# Fitting a nanobody to the helical face of a RelE/StbE toxin

How do you grip a surface that is greasy in the middle and charged around the edges? That is the problem on this helical face of our target, an addiction module toxin of the RelE/StbE family. Leucine and methionine lie among acids and bases, so a binder covering the hydrocarbon must also accommodate charges of both signs.

Here is the target: MKYKVIIRQKAEKQLNKLDDSMKLKIMRYIKQNLNNTDNPKKFGKALRYNLKGFWRYRVENYRIIAKIEKDKLVILIVQIDKRDKIYI

And here is our starting nanobody: QLQLVESGGGLVQAGGSMRLSCAASGFIDDYIMGWHRQAPGKQRELVAKIFGRFTKYDDSVKGRFTISRDNTKNTVYLQMNSLKVEDTAVYYCAALTFPGNRFRRYWGQGTQVTVSS

Folding the sequences together gives this model.
């Protein structure tokens, strides 16, 4: 069973504000490690407290925040930002 | 190796319009595509870029130029309206990608745009 990545509008806007180098690094990470994976948790960490139910992935100083929807086989990326600026 | 071929340049009167096309030899879906221009004696400068549905423009062309893409044709367009003599330059299509751990930027050969007063 393979998961499909969906990037929500907020995260897409965040991605497009980044410089070209970081934008491309994050998109490569998503394509190589998240899209079409059968193990969406492999490279991520489950978040706690106010972000319980979300997963975090790291690309340099940036964090990708996602919801893994097992029923739909979807990794829903909801936020992309620097590690000290992550909010839902 | 991605190949880019520009077309659509030529001579146009100030206030006129022109559409440039950039045909790519492969899929451009994952590339940041863009148009740059170089006037005589100046450095090449970004005009517009597109990634997915998001666009960015140099301030000098905002409201006059529109970048778009057709991924089914592997083609990027630059619609140029209200052209000014200052827009005279060689226009280059560019593609930026990150295969592996290295950035790759591909350039077309350029197409001349000349705006006469």
């Amino acid at each position: 069973m393979k998961y499909k990545v969906i990037i929500r509008q907020k995260a897409e806007k965040q991605l497009n504000k980044l410089d070209d180098s970081m934008k491309l690094k994050i998109m490569r990470y998503i394509k190589q490690n998240l899209n079409n994976t059968d193990n969406p948790k492999k490279f991520g960490k489950a978040l706690r407290y106010n972000l319980k139910g979300f997963w975090r992935y790291r690309v340099e100083n940036y964090r990708i925040i996602a919801k893994i929807e097992k029923d739909k086989l979807v990794i829903l990326i909801v936020q992309i930002d620097k590690r000290d600026k992550i909010y839902i | 190796q991605l190949q880019l071929v520009e077309s659509g340049g030529g001579l146009v009167q100030a206030g006129g319009s022109m559409r440039l096309s950039c045909a790519a030899s492969g899929f451009i879906d994952d590339y940041i595509m863009g148009w740059h221009r170089q006037a005589p004696g100046k450095q090449r400068e970004l005009v517009a870029k597109i990634f997915g549905r998001f666009t960015k423009y140099d301030d000098s062309v905002k409201g006059r130029f529109t970048i778009s893409r057709d991924n089914t044709k592997n083609t990027v367009y630059l619609q140029m309206n209200s052209l000014k003599v200052e827009d005279t330059a060689v226009y280059y299509c560019a593609a930026l990608t990150f295969p592996g751990n290295r950035f790759r930027r591909y350039w077309g050969q350029g197409t001349q745009v000349t705006v006469s007063s």

All the structures and binding outcomes we discuss are computed, and none is measured. Residues are numbered sequentially along each chain, rather than by an antibody scheme. Every mutation is in one of the nanobody's three binding loops, CDR1, CDR2 or CDR3.

## 1. L96T

If you make L96T in CDR3, predicted binding goes down. The leucine rests against the target's D20 and L24, whereas the threonine candidate cannot be placed reliably. A shorter, more polar side chain probably covers L24 less well. We keep the starting design.

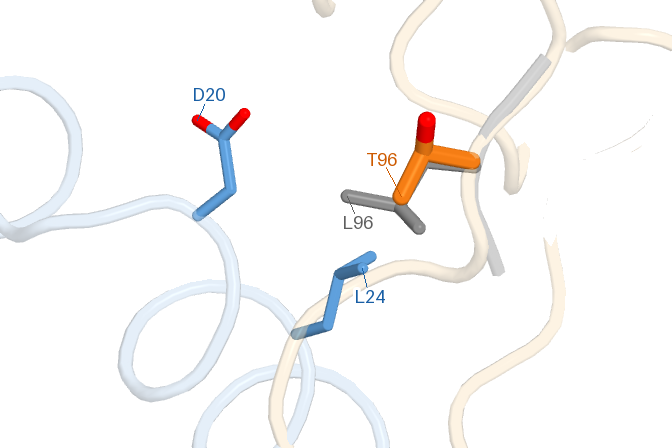
L96T laid onto the earlier pose, with the old side chain gray, the new one orange, and target residues D20 and L24 blue. In every panel, a dashed line is a polar contact in that particular model; some don't hold up in repeat predictions, and the text doesn't count them.

## 2. P99S

For P99S, also in CDR3, predicted affinity improves on the starting design. Both proline and serine only graze the target's R28, so the contacts don't explain the gain. Perhaps losing the proline ring lets the loop relax. We carry S99 forward.

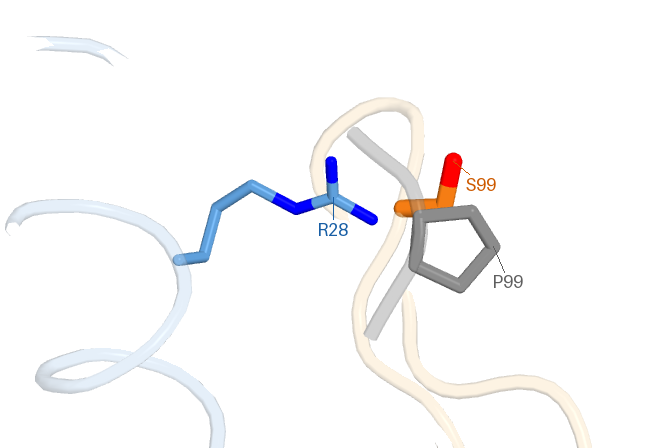
P99S beside the target's R28.

## 3. F98Y

Compare F98Y with the best design so far, and the computed outcome is positive. This CDR3 ring keeps its contacts with the target's L24 and K25 and now reaches R28 too. A polar tip plausibly suits a ring lying among basic side chains. Y98 stays.

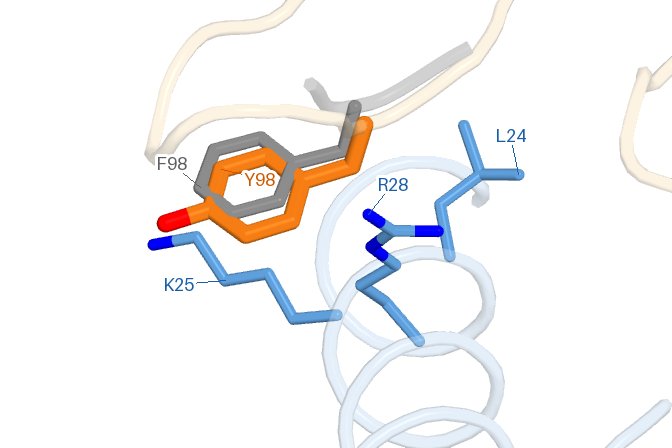
F98Y with target residues L24, K25 and R28.

## 4. F103V

Swapped into CDR3, F103V impairs predicted binding. Phenylalanine spans the target's S21, L24 and K25, but valine reaches only S21. The binder's L96 picks up contact with the target's D20, apparently too little to replace that coverage. We keep the ring.

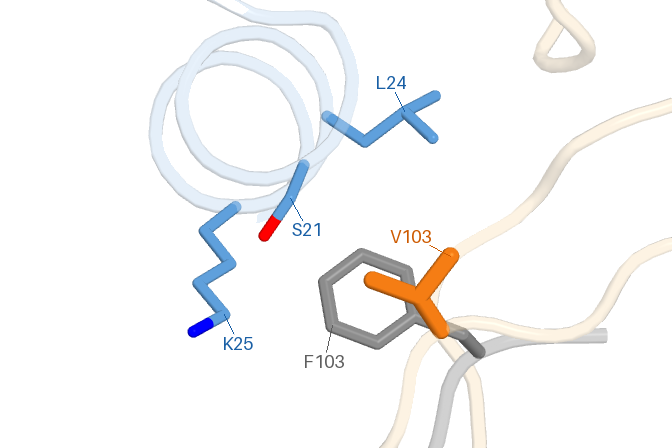
F103V with target residues S21, L24 and K25.

## 5. D30A

The predicted change for D30A, in CDR1, is a large decrease in binding. Aspartate lies against the target's K31 and forms a salt bridge with it, while alanine merely brushes that lysine and L24. Losing the charge pair is the likely cost, and D30 remains.

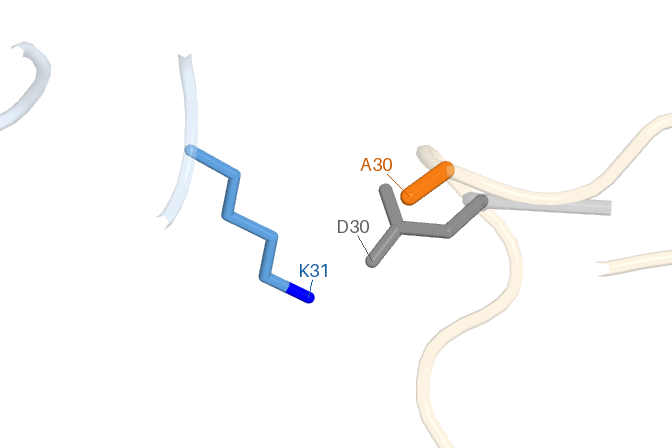
D30A beside the target's K31.

## 6. Y31A

Make Y31A, next door in CDR1, and predicted binding stays about where it is. Neither side chain holds a lasting contact with the target, which may be why a whole ring can go with so little effect. With nothing gained, tyrosine stays in place.

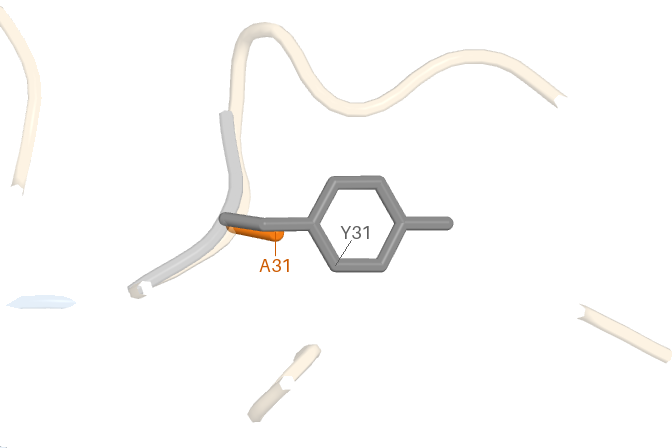
Y31A, with no target residue near enough to draw.

## 7. R53V

With R53V, in CDR2, predicted affinity declines. Arginine forms a salt bridge with the target's E12. Valine, short and uncharged, makes no persistent contact, so the position seems to benefit from reach and positive charge. We retain R53.

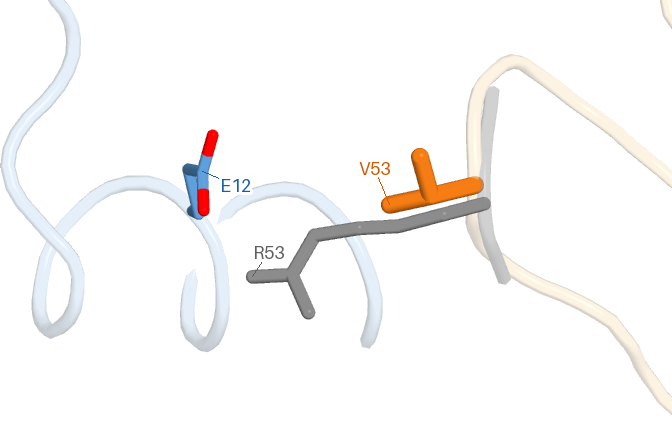
R53V beside the target's E12.

## 8. K49Y, S99W and F103Q

This candidate combines K49Y in CDR2 with S99W and F103Q in CDR3, and the computed outcome is strongly negative. Beforehand, K49 pairs with the target's D20, S99 grazes its R28, and F103 covers its S21, L24 and K25.

Afterward, we have no trustworthy arrangement to inspect. Lost charge, added bulk or lost aromatic packing could each contribute. None of these mutations goes forward.

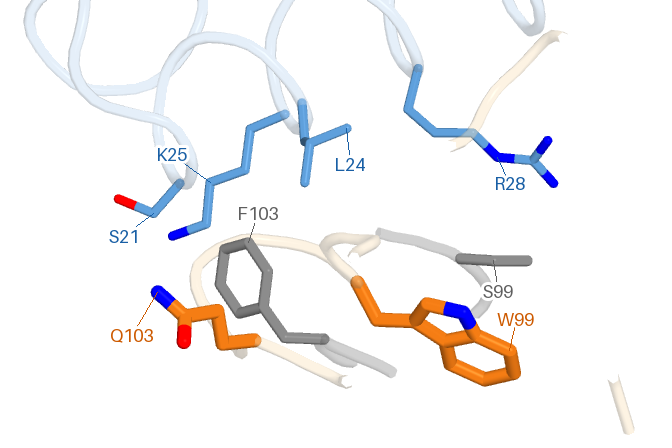
F103Q and S99W laid onto the earlier pose, with target residues S21, L24, K25 and R28.

## 9. I32F

Introduced into CDR1, I32F severely impairs predicted binding. Isoleucine sits against the target's D20 and L24, and with phenylalanine the nanobody's placement becomes uncertain. Both are hydrophobic, so the trouble is probably size or shape. We keep I32.

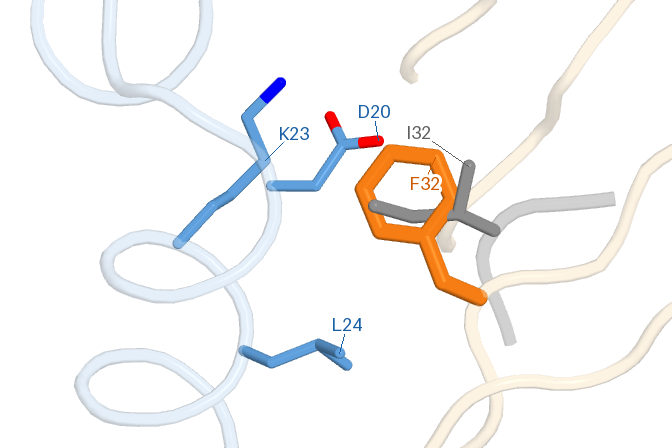
I32F with target residues D20, K23 and L24.

## 10. G52L, T97I and F103Y

For G52L in CDR2, together with T97I and F103Y in CDR3, the prediction is an increase in binding. Where glycine has no regular partner, L52 lightly touches the target's E12, L15 and M27. Binder position 97 skims the target's L24 either way. Y103 keeps the target's S21 and L24 and hydrogen-bonds to the S21 backbone, but gives up K25.

The neighbors shift too. The binder's D30 trades packing against the target's K31 for M27, F51 trades the target's L24 for L15, and I32 gains the target's K23. Extra hydrophobic surface may help, but this candidate cannot tell us which mutation matters. All three go forward.

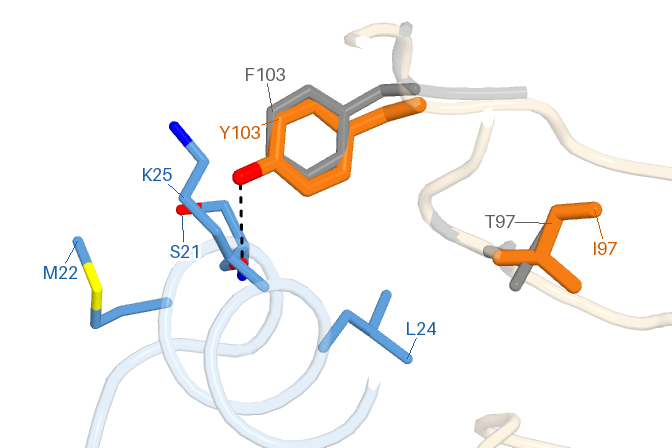
F103Y and T97I with target residues S21, M22, L24 and K25.

## 11. I32D

If you make I32D in CDR1, predicted binding drops sharply. Isoleucine lies against the target's D20, K23 and L24. Aspartate forms a salt bridge with K23, but also puts negative charge beside D20. Meanwhile, the binder's K49 comes near the similarly charged K23, and its F51 gains the target's N16. Repulsion and lost packing presumably outweigh the new contacts, so isoleucine stays.

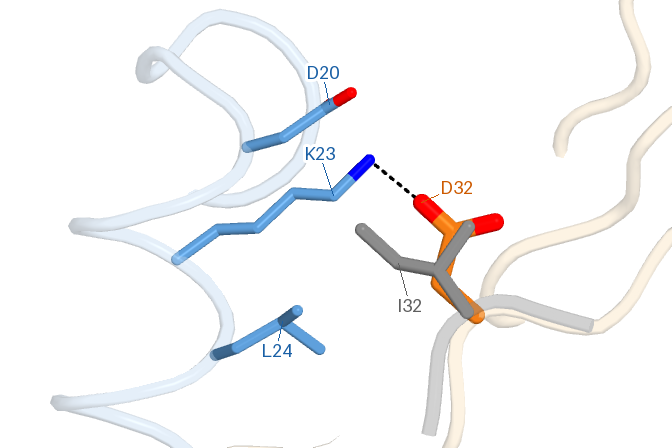
I32D with target residues D20, K23 and L24.

## 12. D30E and I32Y

With D30E and I32Y together in CDR1, predicted affinity falls far below the best design so far. The longer E30 touches the target's M27 and K31, but its salt bridge moves from K31 to R28. Y32 hydrogen-bonds to the target's D20 and K23 while losing packing against K23 and L24.

Given I32F, we might suspect the ring, although the two effects cannot be separated. We take neither mutation.

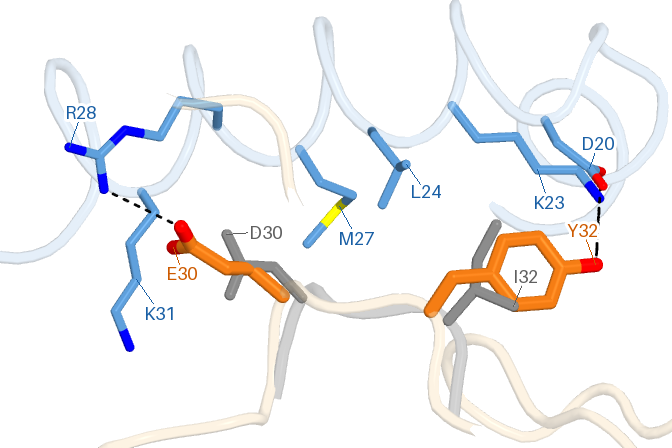
D30E and I32Y with target residues D20, K23, L24, M27, R28 and K31.

## 13. F54E

Set F54E against the best design so far, and the computed result is negative. This CDR2 phenylalanine lies across the target's E12, K13 and N16, whereas glutamate keeps only N16. Elsewhere, the binder's D30 gains contacts with the target's R28 and K31, while the target's K23 loses the binder's I32 and has the positive K56 nearby. A broad ring seems to suit even this polar patch, probably by covering the carbon portions of its side chains. F54 remains.

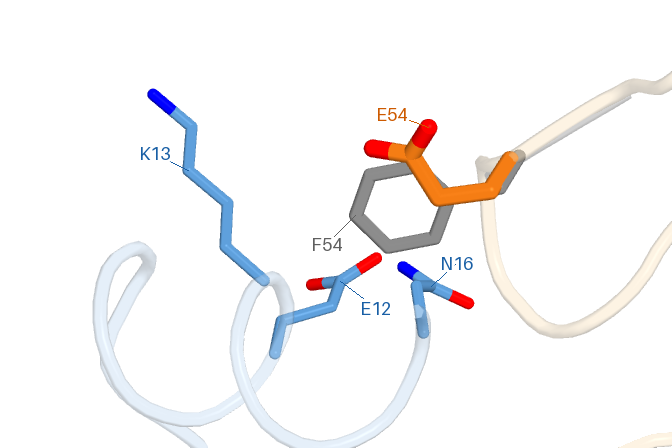
F54E with target residues E12, K13 and N16.

## 14. Y98Q

Placed in CDR3, Y98Q weakens predicted binding. Glutamine still meets the target's L24, K25 and R28, and even adds a backbone hydrogen bond to R28. The binder's L96 gains the target's D20, while I32 loses the target's K23. These contacts offer no clear explanation, though a rigid ring may pack better than a flexible amide. We keep Y98.

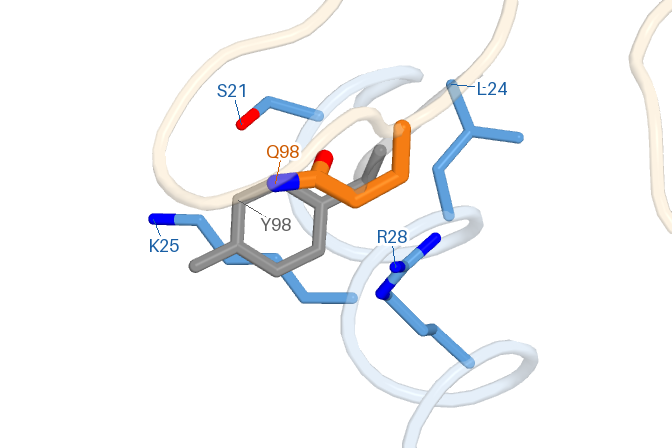
Y98Q with target residues S21, L24, K25 and R28.

## 15. D30T, L52G and L96V

For D30T, L52G and L96V, one in each loop, the prediction is a steep decrease in binding. The mutations remove the charge that pairs with the target's K31, delete the side chain grazing its E12, L15 and M27, and shorten one resting on its L24. No dependable complex emerges, and we cannot apportion the loss. All three are dropped.

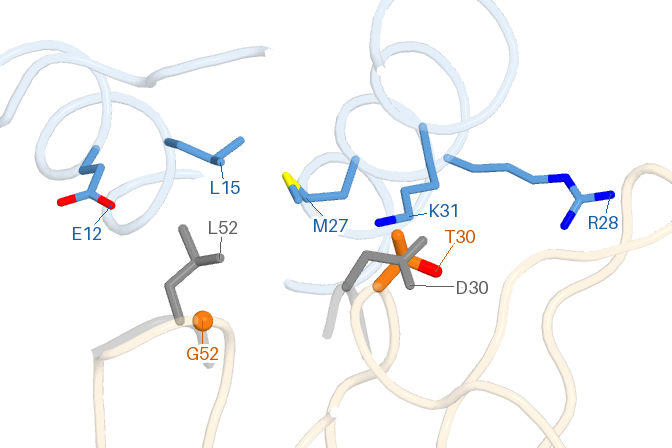
D30T and L52G with target residues E12, L15, M27, R28 and K31.

## 16. Y103F

Make Y103F in CDR3, and predicted binding goes up. The hydrogen bond to the target's S21 backbone disappears, but the ring again covers K25 as well as S21 and L24. The binder's F51 gains the target's N16, and I32 loses the target's K23.

Perhaps the hydroxyl's bond doesn't repay the cost of removing it from water. This also suggests that candidate 10 owes its gain to G52L, T97I or both. F103 goes forward.

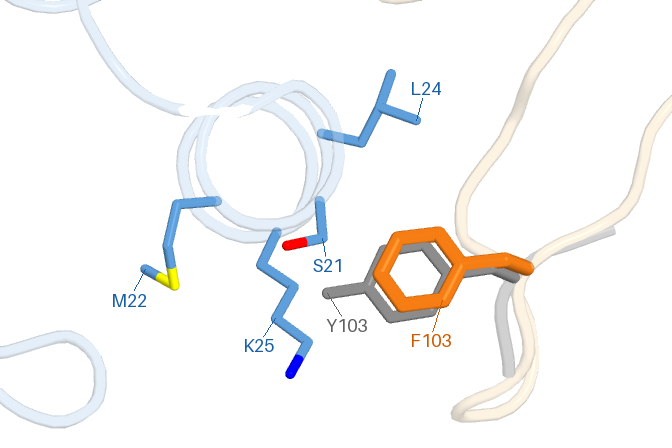
Y103F with target residues S21, M22, L24 and K25.

## 17. Y31A and K49R

With Y31A in CDR1 and K49R in CDR2, predicted affinity improves. Binder position 31 only skims the target's L24, before and after. R49 preserves the salt bridge with the target's D20, despite sitting near the positive K23. Farther away, the binder's D30 adds a salt bridge to the target's R28 and packing against K31, and L52 settles onto the target's L15.

Y31A alone makes little difference in candidate 6, which points toward arginine, but the surrounding sequence now differs. We keep both.

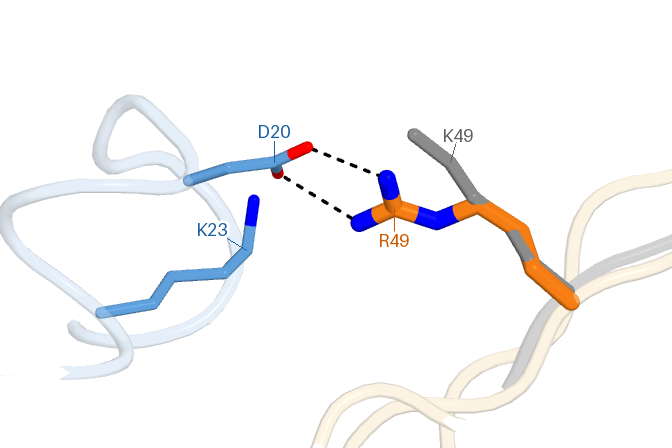
K49R with target residues D20 and K23.

## 18. R53S, F54L and S99P

Combine R53S and F54L in CDR2 with S99P in CDR3, and the computed outcome is negative. S53 replaces the salt bridge to the target's E12 with hydrogen bonds. L54 still touches the target's E12, K13 and N16, and P99 exchanges serine's hydrogen bond to the target's R28 for a backbone one.

The binder's D30 and L52 lose their newly added contacts, although its I32 and L96 gain some packing. The decline fits the single mutations at these positions, but we cannot assign it to any one. None is kept.

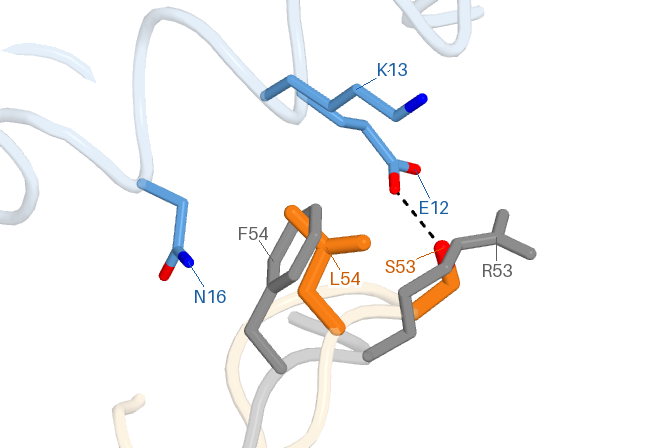
F54L and R53S with target residues E12, K13 and N16.

## What this target wants from a binder

The best design overall is candidate 17, which carries Y31A, K49R, G52L, T97I, F98Y and P99S. It is predicted to bind far better than the start, with a confidently modelled interface.

Here is its sequence: QLQLVESGGGLVQAGGSMRLSCAASGFIDDAIMGWHRQAPGKQRELVARIFLRFTKYDDSVKGRFTISRDNTKNTVYLQMNSLKVEDTAVYYCAALIYSGNRFRRYWGQGTQVTVSS

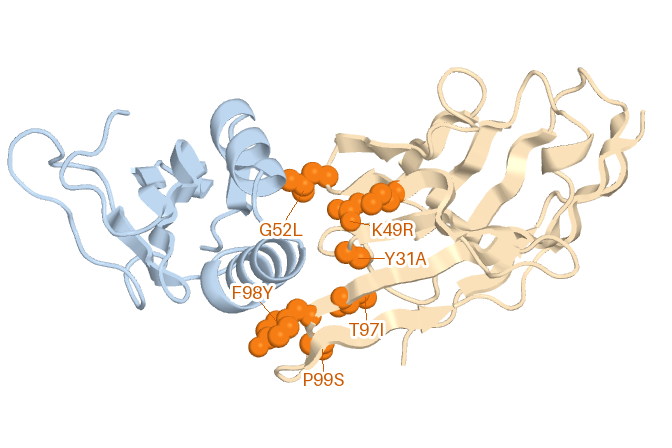
The final complex, with the target pale blue, the binder pale orange, and side chains that differ from the start as orange spheres.

The predictions favor hydrophobic cover around the target's L24, supplied by aliphatic I32 and L96 and aromatic Y98 and F103. Alongside, the binder's F51 and L52 cover the target's L15 and M27, though neither is tested alone, and the F54 ring spans the target's E12, K13 and N16.

Around that packing, they favor complementary charges: D30 for the target's K31 and R28, R53 for its E12, and a base at binder position 49 for its D20. At binder position 99, serine fares better than proline.

As for what to avoid in the binder, the predictions argue against neutralizing 30 or 53, putting a ring or an acid at 32, making 96 smaller and polar, or removing the rings at 54, 98 and 103. On this face, they generally disfavor giving up well-fitted packing for an extra polar bond.